The target was the HTH merR-type domain-containing protein of a Flavobacteriales bacterium.

Target sequence: MNKLDIKGRVLMTPRMLSAAMGVCRQTLRNWEKQGVLVPNRVFGKVYYWEDEIAEELERLNANKHKTYHS

Starting nanobody binder, numbered sequentially along the chain: QVQLQESGGGLVQPGGSLRLSCAASGRGFSSHTMGWFRQAPGKGREFVASIAALTFIEDYTDSVKGRFTISRDNAKNTMYLQMNNLKPEDTATYYCARLRVGKNRFNVADYDHWGQGTQVTVSS

Folding the sequences together gives this model.
């Protein structure tokens, strides 16, 4: 069982997000420090909700073409 | 406005194959889990398969595992369902649908946009 699944939602480890985005883990850590794509932390373990990250990435891309997004 | 349109249905003999397509217009295809559901006459819509937006993780109902393959092409805003070794019990109207963010990908009620459906009939 290689996928993380809670209540029908997909979770990602940093390794999975790194692979999906084609960036290294240090880039993910840098983004976290800047408040971008902030993970969830439980007992020192880092997880991302796949659906929230996907939506945030679309929102960030939309802001490149608009003045502001609320 | 999100609009979904299925195509590729038809009549096939048992053991045959079909490839369904789901074309999306509007925004939100590449940021959402997408699913295939089916509905036989007199029954409710049932989950067939889903594919995640970012990881492309695939899930299938047990009765289609090993026979059906879901895929997506985010550049073309299109999802596919390759159906092989079709059986009479696969006869149904097939619908593509978009999952609401934060919701259960196995729950029909958590999908908020639906196509019009395409008929698949498996008969000798």
């Amino acid at each position: 069982m290689n996928k993380l699944d809670i209540k029908g939602r997909v979770l990602m480890t940093p390794r999975m997000l790194s692979a999906a985005m084609g960036v290294c883990r240090q880039t993910l850590r840098n983004w976290e420090k800047q408040g971008v794509l902030v993970p969830n932390r439980v007992f020192g373990k880092v997880y991302y909700w796949e659906d929230e990250i996907a939506e945030e990435l679309e929102r960030l891309n939309a802001n490149k073409h608009k003045t502001y997004h609320s | 406005q999100v609009q979904l349109q299925e195509s590729g249905g038809g009549l096939v003999q048992p053991g045959g194959s079909l490839r369904l397509s789901c074309a999306a217009s509007g925004r939100g295809f590449s940021s959402h889990t997408m699913g295939w559901f089916r509905q036989a006459p007199g029954k409710g819509r049932e989950f067939v398969a889903s594919i995640a937006a970012l990881t492309f993780i695939e899930d299938y109902t047990d009765s289609v595992k090993g026979r059906f393959t879901i895929s997506r092409d985010n550049a073309k805003n299109t999802m596919y369902l390759q159906m092989n070794n079709l059986k009479p019990e696969d006869t149904a109207t097939y619908y593509c649908a978009r999952l609401r963010v934060g919701k259960n990908r196995f729950n029909v009620a958590d999908y908020d946009h639906w196509g019009q459906g395409t008929q698949v009939t498996v008969s000798s």

All structures and binding effects described here came from computation, not measurement.

The first trial put leucine in place of the binder's Ser31, in CDR1. In the model, this appeared to leave the binder worse at binding the target. Serine had lain against Glu58, on a target helix, and hydrogen-bonded to it. Leucine's larger side chain cannot form that bond, though the variant could not be positioned reliably enough to confirm a cause.

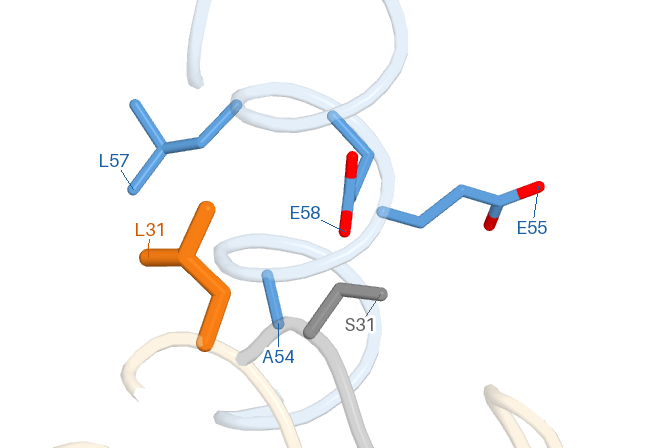
Leucine in place of Ser31 near target Glu55 and Glu58, with the old side chain gray, the new one orange and target residues blue. Here and below, any dashes link polar atoms that lie close in one sampled model; the text follows the consensus of the predictions, so the two can differ.

Bearing isoleucine in place of both Ala52 and Leu54, in CDR2, the binder was predicted to bind less strongly. Ala52 had only grazed target Glu50, but Leu54 had nestled among target Met12, Ala20, Glu50, Ile53 and Leu57. Isoleucine branches closer to the backbone and may have fitted this largely hydrophobic patch poorly. No dependable complex emerged, and neither mutation could be blamed alone.

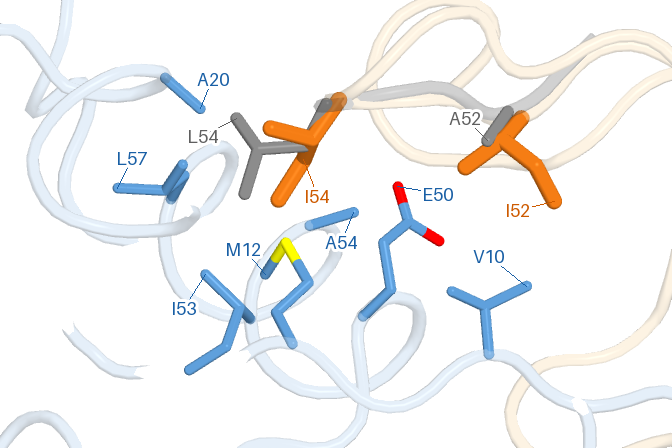
Isoleucine in place of Ala52 and Leu54, with target Met12, Ala20, Glu50, Ile53 and Leu57.

It seemed that tyrosine in place of Asn104, in CDR3, left predicted affinity lower. The asparagine had rested against Gly8 in a target loop. An aromatic ring may have been awkward so near the target's backbone, but the variant's placement was too uncertain to tell.

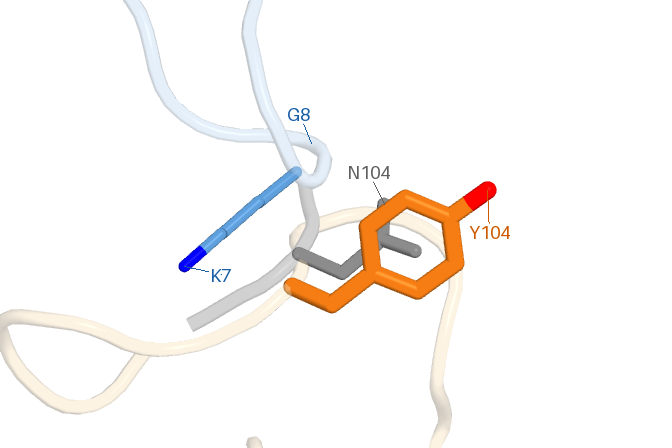
Tyrosine in place of Asn104, beside target Lys7 and Gly8.

Glycine in place of Ser31 was likely an improvement in predicted binding. The serine side chain's contacts with target Glu58 were gone, but the glycine backbone hydrogen-bonded to that glutamate and to the backbone of target Glu55. The binder's Phe29 and Ser30 also gained backbone bonds to Glu58, and the Ser30 hydroxyl joined in. Glycine's small size and flexibility probably let CDR1 settle around the carboxylate. This variant became the running best.

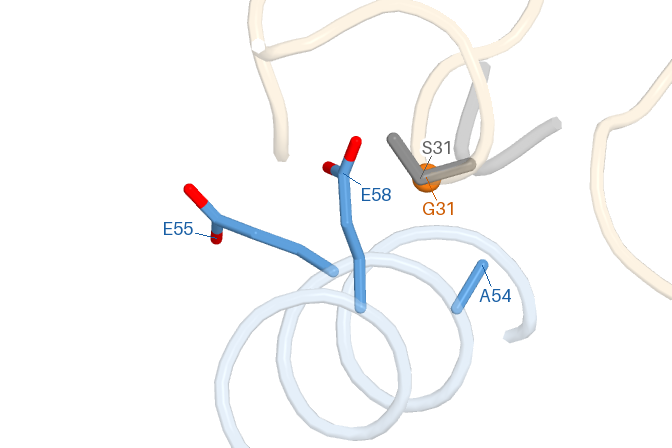
Glycine in place of Ser31, with target Ala54, Glu55 and Glu58.

With leucine in place of Asn104, computed affinity came out far behind the running best. Asparagine had by now been lying against target Lys7 and Gly8, which leucine merely brushed. The binder's Arg105 lost its backbone-to-backbone bond with Gly8, and its Phe106 lost contact there too. Binder Ile57 gained contact with target Val10, but binder Asp59 came near the like charge of target Asp5. The hydrophobic replacement seemed to have unsettled the loop's fit.

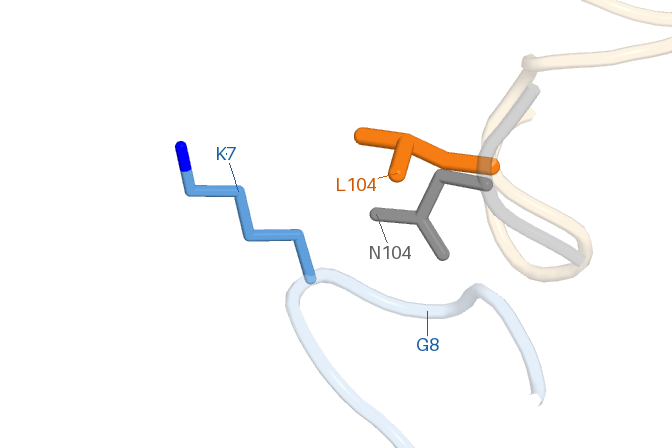
Leucine in place of Asn104, beside target Lys7 and Gly8.

Arginine in place of Thr33, together with serine in place of Gly102, rendered the binder much less potent in the prediction. Thr33, in CDR1, had only skimmed target Glu50, while the backbone of Gly102, in CDR3, had hydrogen-bonded to target Asp51. Arginine might have been crowded, or serine might have altered the loop's conformation. Without a trustworthy structure or separate variants, the cause remained open.

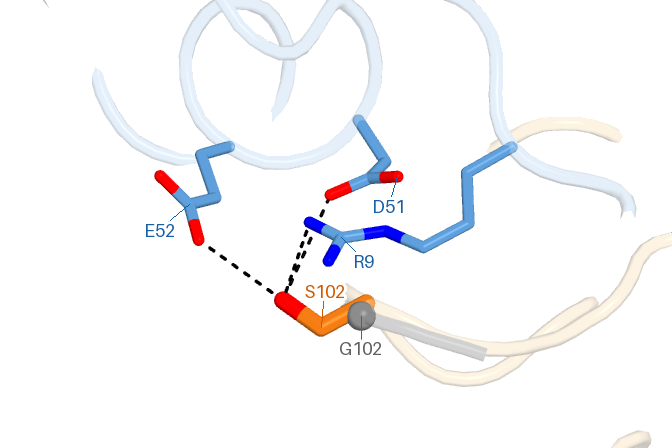
Serine in place of Gly102, with target Arg9, Asp51 and Glu52.

In the model, glutamine in place of Arg105 appeared to leave the binder far worse at binding. Although near the like charge of target Lys3, this CDR3 arginine had formed a salt bridge with target Asp5 and hydrogen-bonded to the backbone of target Gly8 through both side chain and main chain. Glutamine is shorter and neutral, so losing the salt bridge was a plausible cause, though its binding arrangement was unresolved.

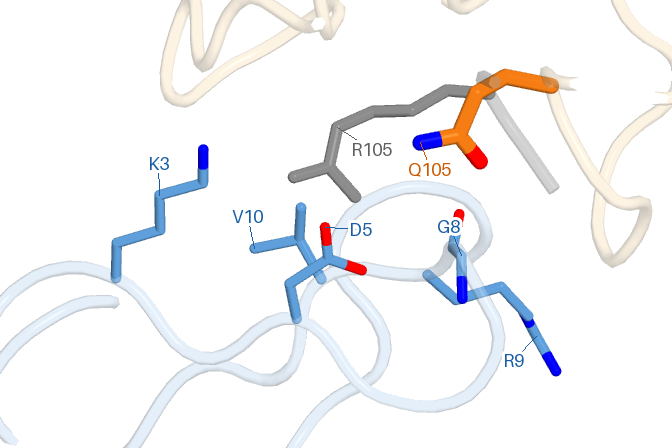
Glutamine in place of Arg105, with target Lys3, Asp5, Gly8 and Val10.

Bearing leucine in place of Thr55 and valine in place of Ile57, both in CDR2, the binder was expected to bind more strongly. Leucine kept threonine's contacts with target Met12 and Glu50, including the backbone bond to Glu50. Valine gave up isoleucine's contact with target Lys3 and lightly met target Val10. Leucine may have suited the nonpolar methionine better, but the contacts did not clearly explain the gain or assign it to either mutation. Both were carried forward.

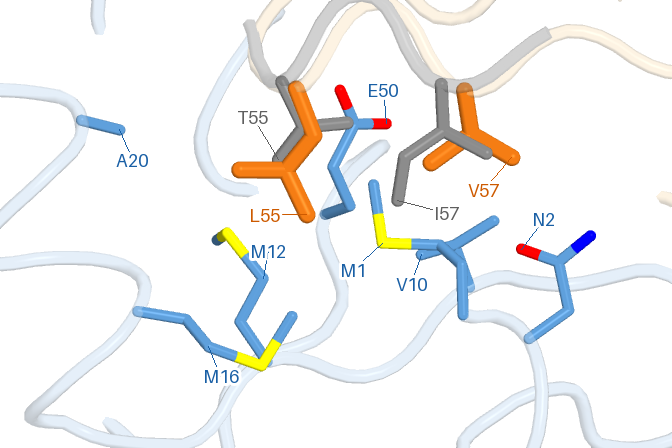
Leucine in place of Thr55 and valine in place of Ile57, with target Val10, Met12 and Glu50.

It seemed that tryptophan in place of Leu55 left modelled affinity much lower. The ring kept contact with target Met12 and reached target Met16, Ala19 and Ala20, while binder Val57 settled against target Val10. However, position 55 lost both its packing and its backbone bond with target Glu50. The extra hydrophobic contact apparently could not repay that loss.

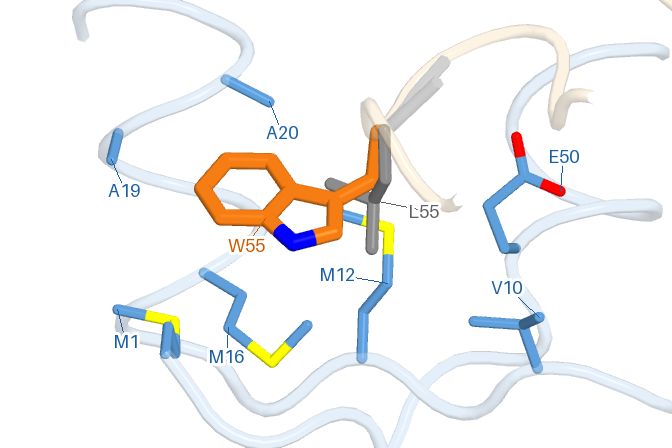
Tryptophan in place of Leu55, with target Met12, Met16, Ala19, Ala20 and Glu50.

Lysine in place of Ala52, with threonine in place of Lys103, was likely a large setback for predicted binding. Ala52 had been at the edge of target Glu50, and Lys103, in CDR3, had made only glancing contact with target Gly8, Arg9 and Asp51. A lysine near Glu50 offered complementary charge but may have lacked room. The complex could not be modelled with confidence, and the mutations' effects could not be separated.

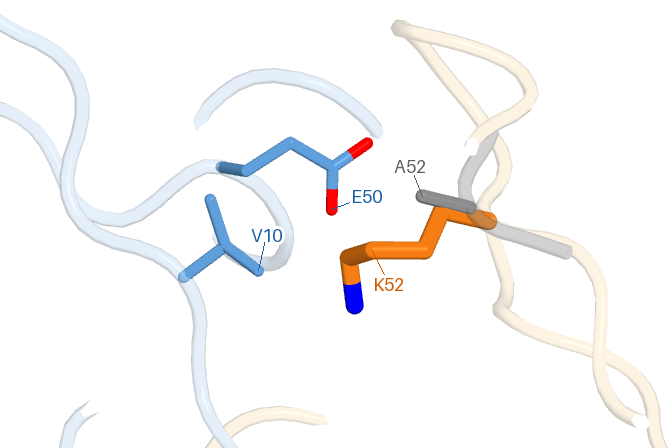
Lysine in place of Ala52, near target Val10 and Glu50.

With threonine in place of Gly28 and phenylalanine in place of Gly31, predicted affinity fell far short of the running best. Threonine leaned on target Glu58, phenylalanine covered target Ala54, Leu57 and Glu58, and binder Leu54 gained contact with Ala54. Yet the hydrogen bonds from binder residues 28 to 31 to Glu58 disappeared, as did the bond to target Glu55. Together, the new side chains had apparently traded a polar network for less useful packing.

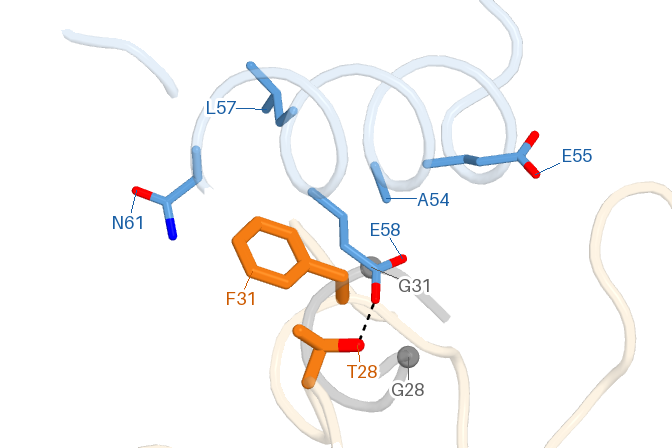
Threonine in place of Gly28 and phenylalanine in place of Gly31, with target Ala54, Leu57 and Glu58.

Glutamate in place of Asn104 rendered the binder less potent than the running best, as modelled. It lay against target Gly8, as asparagine had, and against target Lys7, but formed no salt bridge with the lysine. The contacts did not explain the decline, although partly burying an unpaired charge could have been costly.

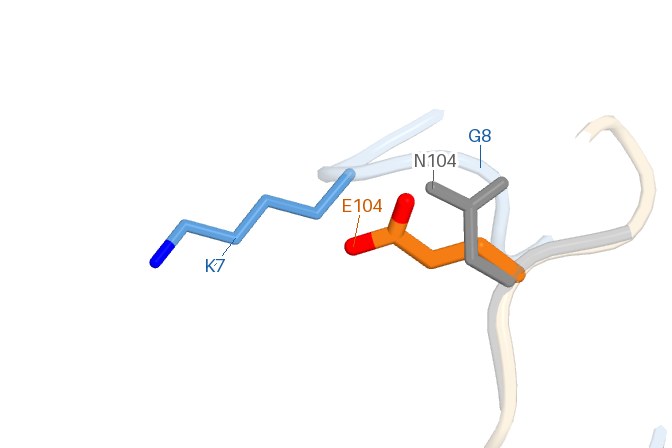
Glutamate in place of Asn104, beside target Lys7 and Gly8.

In the model, alanine in place of Leu99 appeared to leave the binder about as good at binding as before. Neither side chain at this CDR3 position made lasting contact with the target, which fitted the lack of effect. The running best kept its leucine.

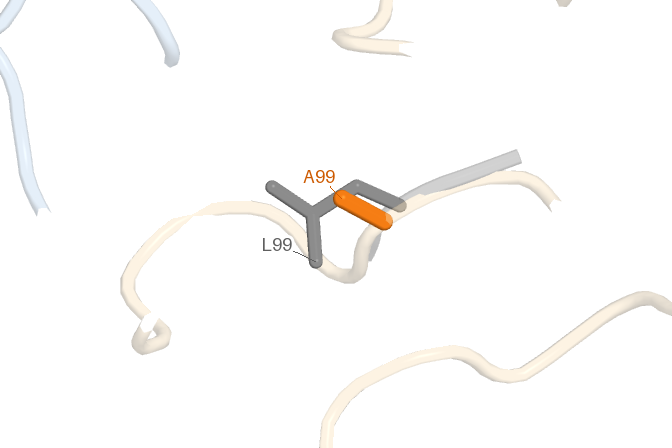
Alanine in place of Leu99, with no target residue close enough to be drawn.

Bearing threonine in place of Ala52, the binder was predicted to bind more strongly. Where alanine had hardly reached target Glu50, threonine sat against it and added a hydrogen bond, and binder Asn104 gained contact with target Lys7. A small hydroxyl-bearing side chain suits a nearby carboxylate. That benefit seemingly outweighed the loss of binder Ala53's backbone bond to Glu50 and of binder Leu54's contact with target Ala20. Thr52 joined the running best.

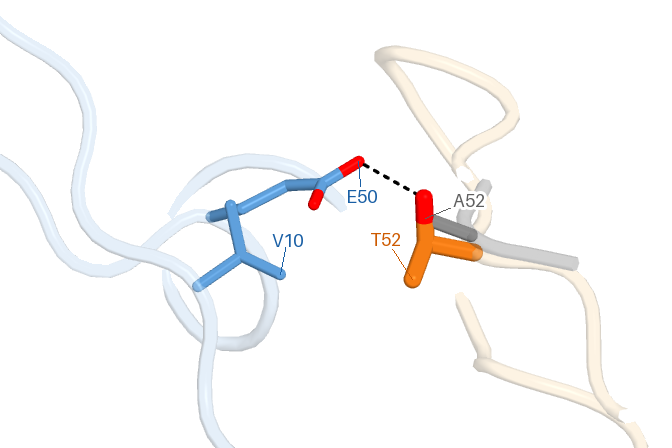
Threonine in place of Ala52, with target Val10 and Glu50.

It seemed that histidine in place of Ser30, with valine in place of Arg105, left computed affinity lower. Histidine kept the backbone bond to target Glu58 but replaced serine's side-chain bond with simple contact. Valine lay against target Lys7 and Gly8 and bonded to the Lys7 backbone, giving up arginine's hydrogen bonds to Gly8 and its salt bridge with target Asp5. Neighboring contacts shifted too. The polar losses at either position could have been responsible.

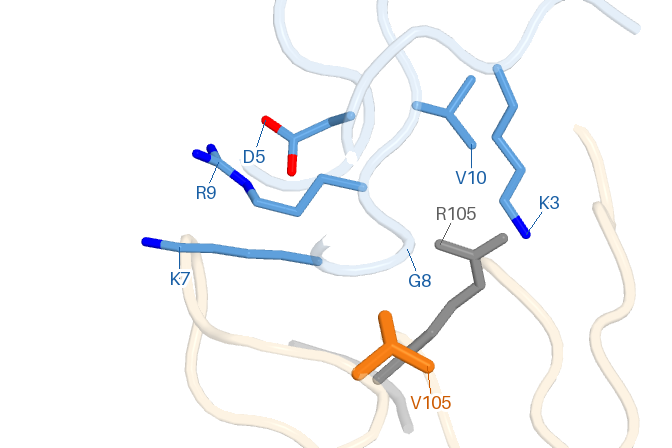
Valine in place of Arg105, with target Asp5, Lys7 and Gly8.

Tyrosine in place of Thr52 was likely a major setback for modelled binding. It reached the backbone of target Gly8 and Val10 with its hydroxyl and lay against Val10 and Glu50, while binder Leu54 regained target Ala20. Threonine's hydrogen bond to Glu50 was lost, however. The position appeared to need a hydroxyl held close to the binder's backbone, where tyrosine's overshot the glutamate.

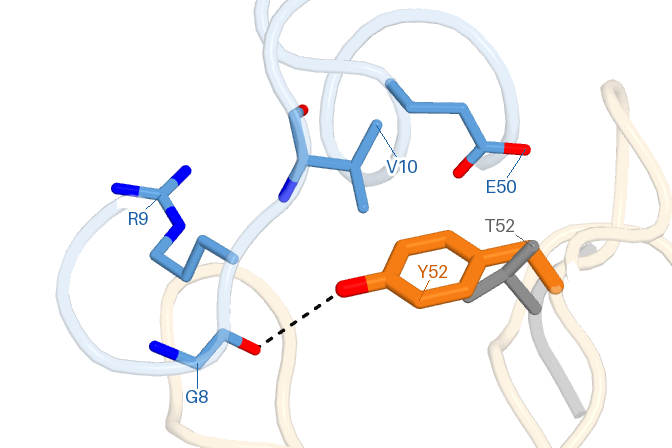
Tyrosine in place of Thr52, with target Gly8, Val10 and Glu50.

With aspartate in place of Gly28, expected affinity came out behind the running best. Glycine's backbone bond to target Glu58 gave way to a close approach of like charges, and binder Phe29 and Ser30 also lost their bonds to that glutamate. Repulsion probably contributed, but the same network had vanished in the variant carrying Thr28 and Phe31, so losing glycine itself may also have mattered.

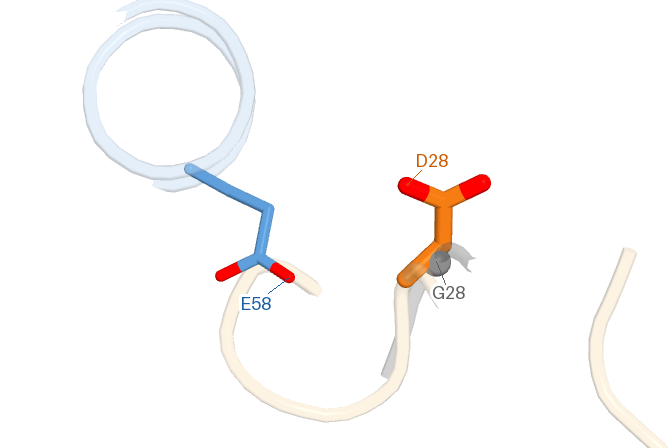
Aspartate in place of Gly28, near target Glu58.

Isoleucine in place of both Thr52 and Leu55 rendered the binder far less potent in the prediction. Ile52 contacted target Val10 and Glu50 but had no hydroxyl to bond with the glutamate. Ile55 only skirted the surface around target Met12 and lost its backbone bond to Glu50. Binder Ala53 recovered its own bond to Glu50, apparently too little to compensate. Each mutation's share of the decline was unknown.

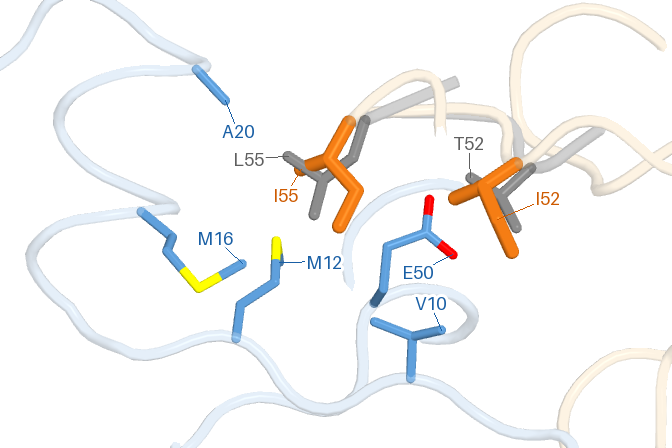
Isoleucine in place of Thr52 and Leu55, with target Val10, Met12, Ala20 and Glu50.

In the model, glycine in place of Leu55 appeared to leave the binder much worse at binding. The position lost target Met12 and the backbone bond to target Glu50. Binder Phe56 gained contact with target Met12 and Ala20, but binder Leu54 shifted from target Leu57 to Ala54, and binder Gly31 lost its bond to target Glu55. Leucine had probably helped hold the wider interface in position.

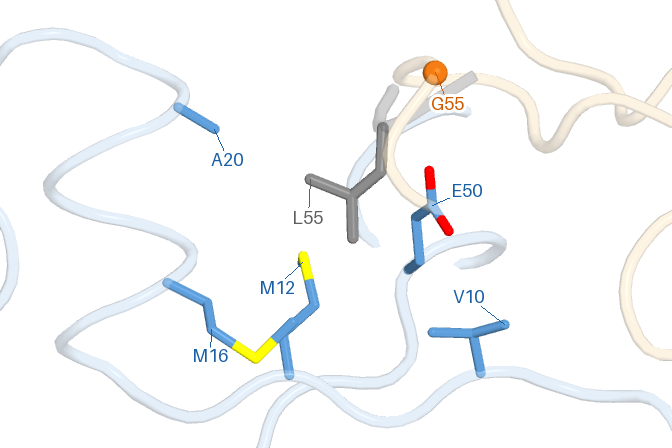
Glycine in place of Leu55, with target Met12, Ala20 and Glu50.

The best design overall carried glycine in place of Ser31, threonine in place of Ala52, leucine in place of Thr55 and valine in place of Ile57. It was predicted to bind far better than the starting nanobody, with a confidently modelled interface.

Final sequence: QVQLQESGGGLVQPGGSLRLSCAASGRGFSGHTMGWFRQAPGKGREFVASITALLFVEDYTDSVKGRFTISRDNAKNTMYLQMNNLKPEDTATYYCARLRVGKNRFNVADYDHWGQGTQVTVSS

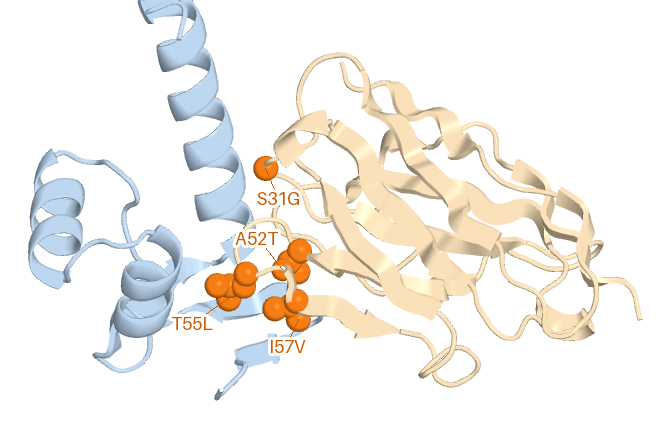
The final complex, with the target pale blue, the binder pale orange and side chains that differ from the start as orange spheres.

The predictions favored a binder that met this target's acidic helix with backbone hydrogen bonds and small side chains. In CDR1, that meant glycines at 28 and 31, with Ser30, around target Glu58. In CDR2, it meant a short hydroxyl side chain at 52 for target Glu50, and leucines at 54 and 55 that covered target Met12 while their backbones bonded to Glu50. Binder Val57 and Asp59 met target Lys3 in the final model, the aspartate through a salt bridge.

In CDR3, the favored design kept Val101 against the helix, Gly102 bonded to target Asp51, the small neutral amide of Asn104 beside target Lys7 and Gly8, and Arg105 paired with target Asp5. The predictions disfavored bulk at binder positions 31, 52 and 55, removal of the side chain at 55, negative charge at 28, and every replacement tried at 104 and 105. Added packing repeatedly failed to make up for lost hydrogen bonds to the target's Glu50 and Glu58.